# Tuning a minibinder against ComJ

The target, competence protein J (ComJ) from Pseudomonadota: MATTVGLEVSYGQLAVFASSLKQPFNDWTDQHVSQGFAWRPGSVSFRTMVEAGRHSIEIDVANHVGAIHADVVRVIEVPFESPADGAVEVGSIAETVPLSLPPGSFLLRCEFLQPAGGAGERVRLTFAKKDAPRFAVVRADPELSASGELLTTAQPAPG

The starting 65-residue binder: MKELFEKRLKKLAEVHPELAEKAREFKKEYIKRFEEEGSKHGEDLVYINLESVLETYKRELRKAQ

A model of the two together, with the target as the first chain:
């Protein structure tokens, strides 16, 4: 069953990370911005469609990812290893909510949907159990340079 | 982005001036790094990273009570 949270994005990123990380955020490089995400084990940051604004984030845990609807404008997939305690956080940098995720290996799909009316930005995060998840920019928009090699490592943001 | 960062930095300086000074030093380092690299994303890259630095400090302050 999906959970929806509303939160404010201020600097163009959303985060998904293990709650135990002391330095949960990632150091962004040009390549990370161009590809739309910065990832390391236990932590991913996704570039949002707009730099700032209200976002509605639908979070779902599933056995597999489904078909991508035509109204979705950006789709990024990354591996995500849920920690042994299942304690994950999802949110903007300033505003996160806890998520209890079964331990183990997931494919994390981040979908950015076209806004409906004045409802603001819409994002869907799907955690699908998968033994060998892969990195992909499954659907790119004009702001991404999706056709090169993906940078699949990042340093933690300093603190 | 720049105006929001300066506003947040000013608020941080009111409660923890040493961390605010560290954040200013990271700002200088990020500007230098991205100018030297010829970054195509420019100032956006500076400020997306600075948000992460500031929020890491705020999370540490909340945990320390």
């Amino acid at each position: 069953m999906a959970t929806t949270v509303g939160l404010e994005v201020s600097y163009g990123q959303l985060a998904v990370f293990a709650s135990s990380l002391k330095q949960p955020f990632n150091d962004w490089t040009d390549q990370h911005v161009s590809q739309g995400f910065a990832w390391r084990p236990g932590s991913v940051s996704f570039r949002t469609m707009v730099e700032a604004g209200r976002h509605s984030i639908e979070i779902d845990v599933a056995n597999h990812v489904g078909a991508i609807h035509a109204d979705v404008v950006r789709v990024i997939e990354v591996p995500f290893e849920s920690p042994a305690d299942g304690a994950v956080e999802v949110g903007s940098i300033a505003e996160t909510v806890p998520l209890s995720l079964p331990p183990g290996s997931f494919l994390l799909r981040c979908e950015f949907l076209q806004p409906a009316g004045g409802a603001g930005e819409r994002v869907r995060l799907t955690f699908a159990k998968k033994d060998a998840p892969r990195f992909a920019v499954v659907r790119a928009d004009p702001e991404l340079s999706a056709s090169g090699e993906l940078l699949t490592t990042a340093q933690p943001a300093p603190g | 982005m720049k105006e929001l960062f300066e506003k947040r930095l000013k608020k941080l300086a009111e409660v923890h001036p040493e961390l605010a000074e560290k954040a200013r030093e990271f700002k200088k380092e990020y500007i230098k790094r991205f100018e030297e690299e010829g970054s195509k994303h420019g100032e956006d890259l500076v400020y997306i990273n600075l948000e992460s630095v500031l929020e890491t400090y705020k999370r540490e302050l909340r945990k320390a009570q």

The binder's first helix lies against target S10 and Y11, and the loop after its second helix meets D30, V33 and S34. Its third helix runs across target W28, Q13, F25 and I93. All structures and binding outcomes here are computed, not measured. Each trial mutates the template, the best design so far, beginning with the starting binder.

## Trial 1

R8L/F34P/N49T may render the binder far less potent than the template. No reliable complex emerges. Binder R8 hydrogen-bonds to target S10, and N49 to the W28 backbone. Leucine cannot make the former bond, threonine may be too short for the latter, and proline could disrupt helix 2.

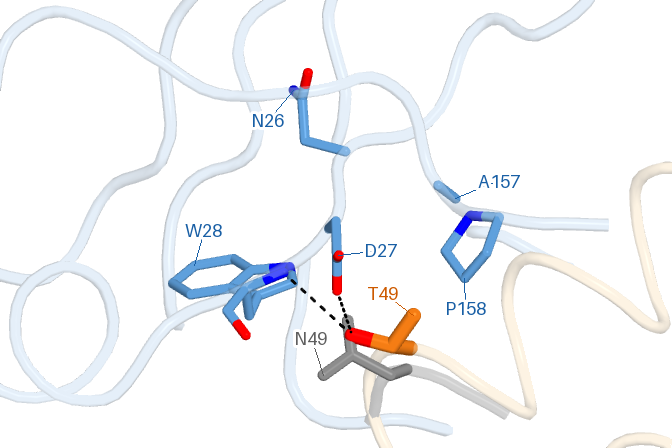
N49T near target D27 and W28, with the old side chain gray, the new one orange and target residues blue. The close-ups each come from a single predicted structure, whose polar contacts are dashed; some don't hold up in repeat predictions, and the text doesn't count them.

## Trial 2

Predicted binding for L45A/E51K is far weaker, and the binder's placement becomes uncertain. Alanine probably leaves a gap where binder L45 rests against target W28, T29 and D30, while lysine reverses a charge beside target Y11 and I93.

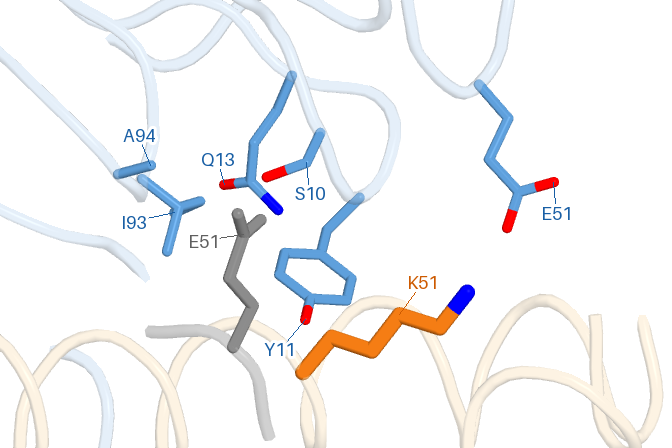
Binder E51K near target Y11 and I93.

## Trial 3

With M1E/E51K, modeled binding is diminished. Binder K51 keeps the old contacts, but E1 loses methionine's contact with target E51, perhaps through charge repulsion. Helix 1 also loses hydrogen bonds to target S10 and Y11.

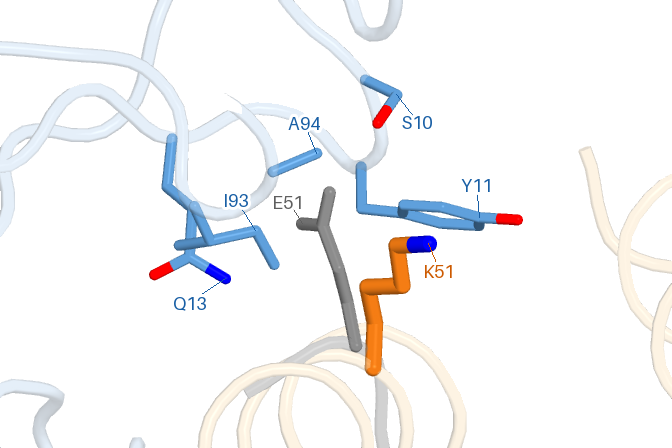
Binder E51K beside target S10, Y11 and I93.

## Trial 4

Think of Y30Q/I48V/N49K as a large predicted downgrade. The complex cannot be placed reliably. In the template, binder Y30 hydrogen-bonds to target D27, I48 fits against Q13 and W28, and N49 bonds to the W28 backbone. Smaller valine and longer lysine may both fit poorly around that tryptophan.

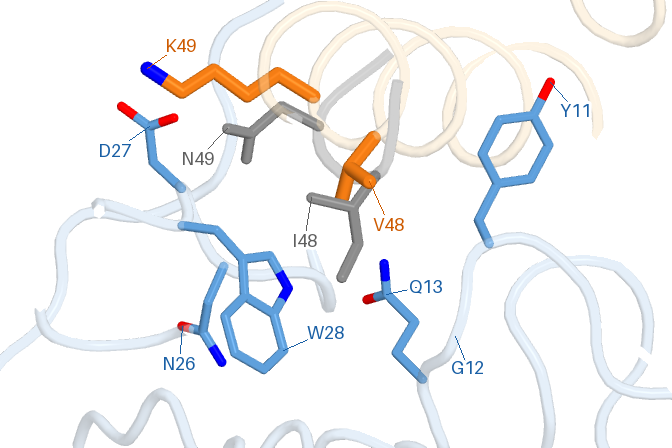
I48V and N49K around target Q13 and W28.

## Trial 5

Once Y57F/R59Q is in the sequence, affinity is expected to fall. Neither new residue holds a lasting contact. Binder position 57 leaves target G159, and neutral glutamine gives up arginine's salt bridge to target E89 and its packing against F17, P24 and F25.

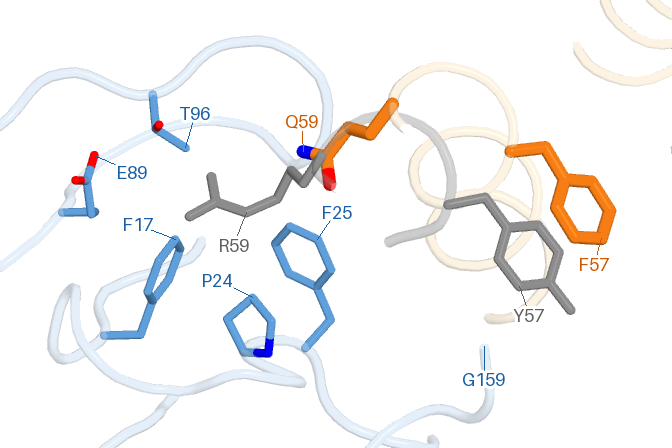
R59Q and Y57F with target F17, F25, E89 and G159.

## Trial 6

In short, F26L/L45S/T56L is predicted to be much worse. Binder L26 still meets target P158, and L56 adds Q23. Small, polar S45, however, loses leucine's hold on target W28, T29 and D30, and binder H41 loosens from D30, suggesting that this patch needs nonpolar bulk.

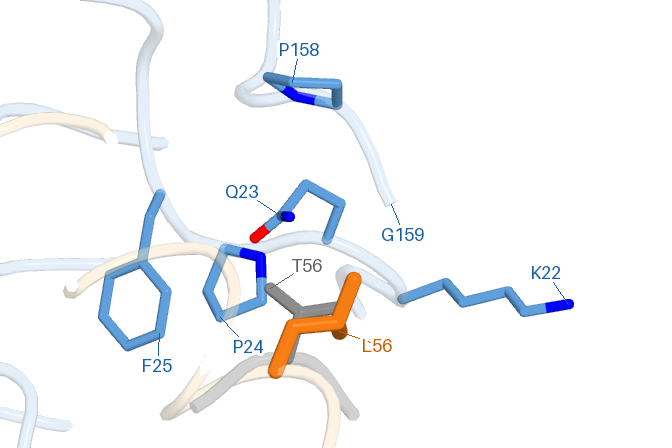
T56L near target Q23 and G159.

## Trial 7

E51F/S52L may leave the binder about as potent as the template. Binder F51 keeps target Y11 but loses I93. L52 trades serine's hydrogen bond to target Q13 for nonpolar contacts with I93 and A157, so gains and losses may cancel.

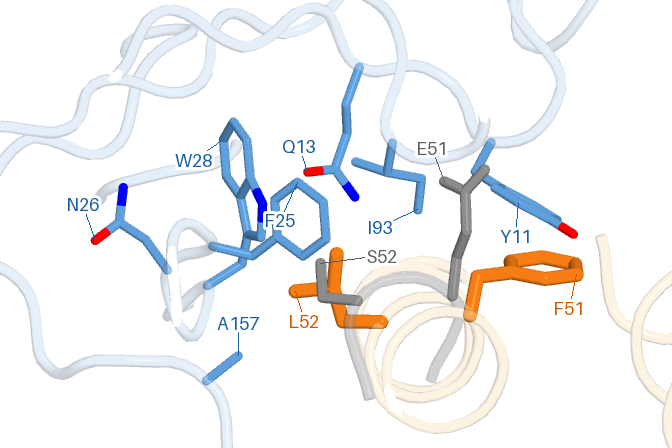
S52L and E51F among target Y11, Q13, I93 and A157.

## Trial 8

Predicted binding for R8H/E60Q is stronger, making this the new template. Where binder R8 hydrogen-bonds to target S10, histidine bonds to Y11 and rests against it, a plausible fit for a compact polar ring. Position 60 only grazes the target before and after, though removing its charge could also matter.

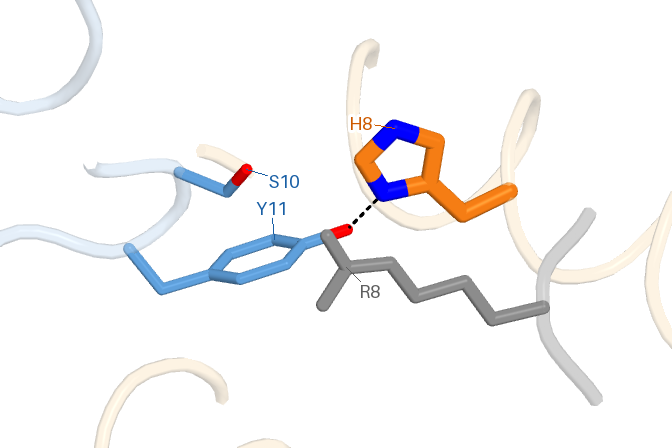
R8H beside target S10 and Y11.

## Trial 9

With R33L/L45F, modeled binding is sharply diminished, and no dependable binding geometry remains. Leucine cannot reproduce binder R33's salt bridge to target D27. Phenylalanine may be too bulky for the space L45 occupies among target W28, T29, D30 and V33.

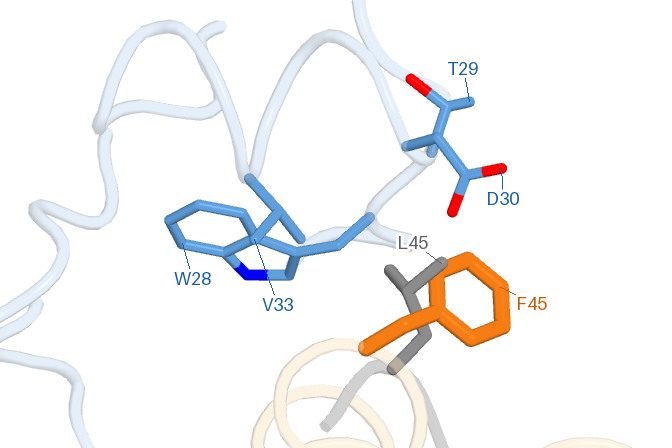
L45F with target W28, T29, D30 and V33.

## Trial 10

Think of H41Y/L45N as a predicted downgrade. Binder Y41 still covers target D30 and V33 but loses histidine's hydrogen bonds to D30 and S34. N45 bonds to target D30 in place of leucine's broad packing, apparently a poor exchange.

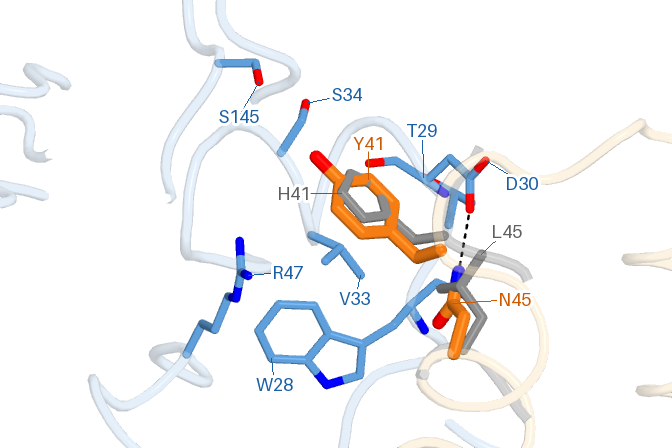
H41Y and L45N near target D30, V33 and S34.

## Trial 11

Once T56A/R59K is introduced, affinity is expected to be lower. Binder A56 loses target G159. K59 stays positive but bonds to the backbone of target S19 and L21, leaving E89 and F17, so charge alone seems not to replace arginine.

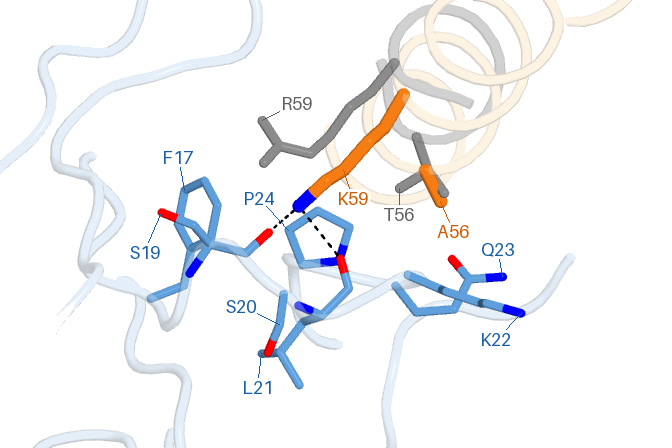
R59K and T56A near target F17, S19, L21 and Q23.

## Trial 12

The prediction for H41N/S52L is, briefly, much worse. Binder N41 hydrogen-bonds to target D30 but no longer reaches V33 or S34, and L52 again swaps the Q13 bond for nonpolar contacts. Since S52L was tolerated in trial 7, suspicion falls on losing histidine, although the accompanying residues differ.

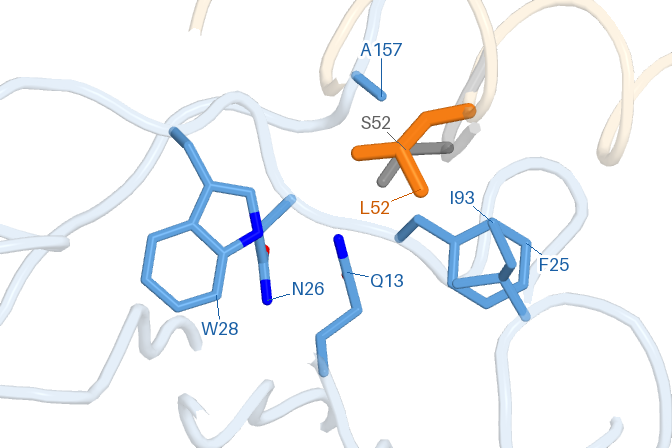
S52L among target Q13, F25, I93 and A157.

## Trial 13

E51K/E55K may render the binder far less potent. Binder K51 retains target Y11 and I93, while K55 keeps F25 but leaves I93 and A94. These modest contact changes do not explain so large a drop, though reversing two neighboring charges may contribute.

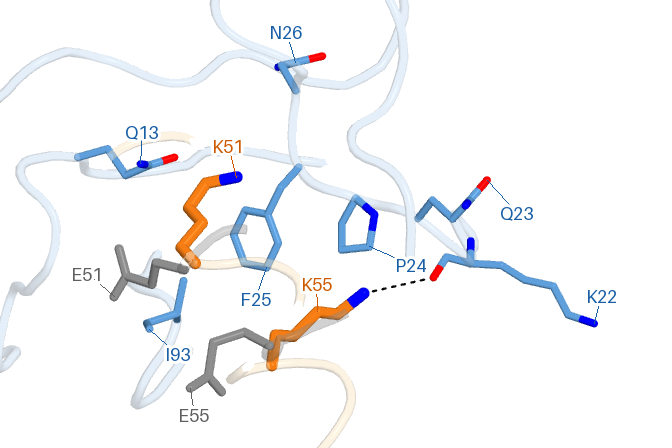
Binder E51K and E55K near target F25 and I93.

## Trial 14

Predicted binding for I48W/R59I is about level with the template, which stays. The larger binder W48 keeps target Q13 and W28 and adds G12 and R47. This may offset the loss of the salt bridge to target E89, as I59 touches only F25.

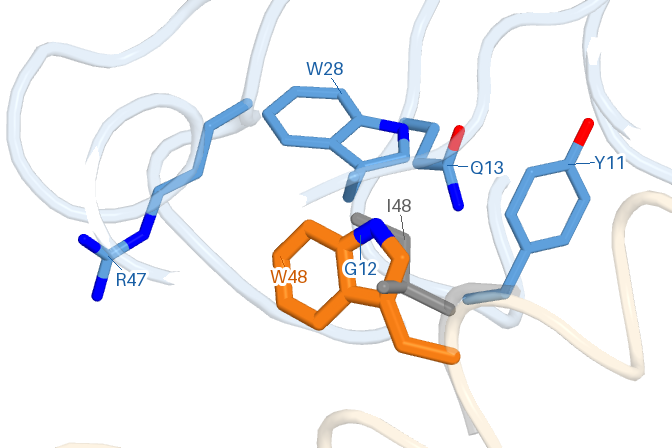
I48W among target G12, Q13, W28 and R47.

## Trial 15

With H8R/E51D, modeled binding is diminished. Restoring binder R8 keeps contact with target Y11 but loses the hydrogen bond to it, while the shorter D51 retains Y11 and I93. This fits a benefit from histidine in trial 8 without isolating it.

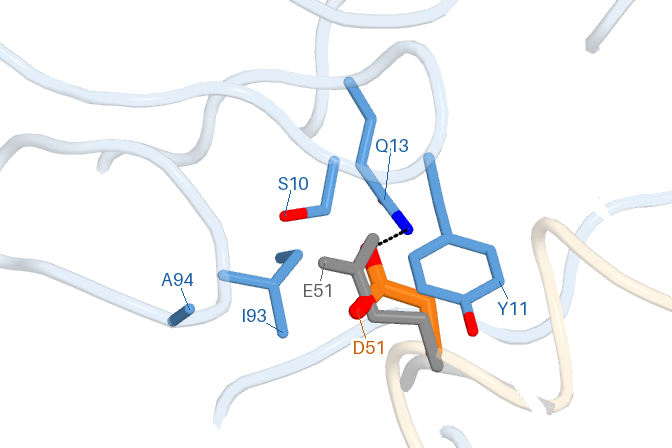
Binder E51D near target Y11 and I93.

## Trial 16

Think of L4E/F5Y/D44F as a predicted upgrade, and it becomes the template. Binder E4 loses target S10, and Y5 only brushes Y11. Binder D44 sat close to the like-charged target E51, whereas F44 lies against that residue and V33. Replacing repulsion with packing is the likeliest source of the gain.

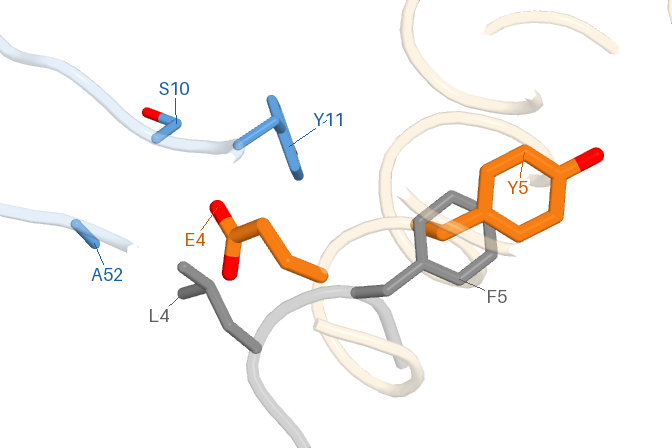
L4E and F5Y near target S10 and Y11.

## Trial 17

Once K40P/E51A is in place, affinity is expected to be higher, and both mutations are kept. Binder P40 rests against target D30, replacing a backbone hydrogen bond, and may stiffen the loop. A51 keeps target Y11 without carrying a charge. The gain comes despite binder H8 leaving Y11.

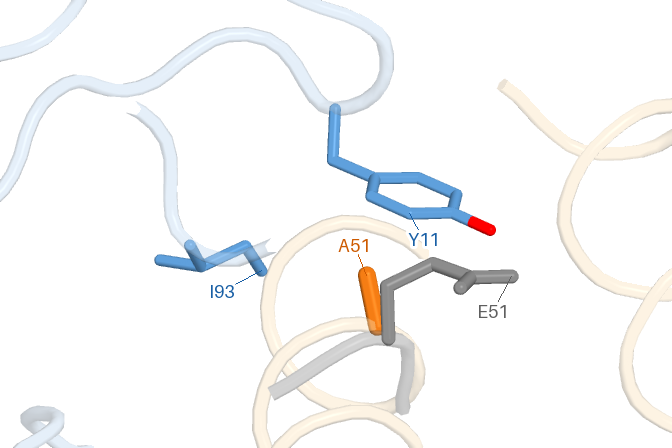
Binder E51A beside target Y11 and I93.

## The resulting design

The best design carries L4E/F5Y/R8H/K40P/D44F/E51A/E60Q. It is predicted to bind far better than the start, with a confidently modeled interface.

Final sequence: MKEEYEKHLKKLAEVHPELAEKAREFKKEYIKRFEEEGSPHGEFLVYINLASVLETYKRQLRKAQ

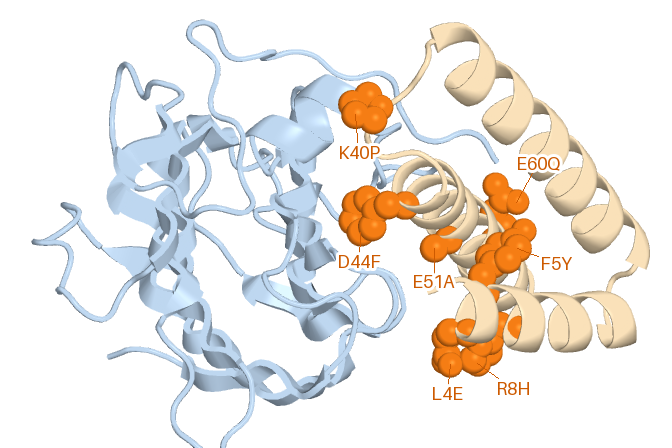
The final complex, with the target pale blue, the binder pale orange and side chains that differ from the start as orange spheres.

## What ComJ wants from a binder

Every trial combines mutations, so preferences at single positions are inferences. The predictions favor keeping the binder's core around target W28 and D30: a medium-sized hydrophobic leucine at 45, asparagine at 49 for the W28 backbone, and histidine at 41 against D30, V33 and S34. Every variant replacing one of these fares worse. Binder position 48 suits a sizable hydrophobic side chain, and the arginines at 33 and 59 pair with target D27 and E89. Losing R59 is tolerated only alongside W48.

At the edges, the predictions favor an aromatic residue over an acid at binder position 44, proline at 40, and a small neutral residue at 51. Histidine at 8 accompanies a gain, though it makes no steady contact in the final model. They argue against lysine at binder position 51, proline within helix 2, and shrinking, enlarging or adding polarity to L45.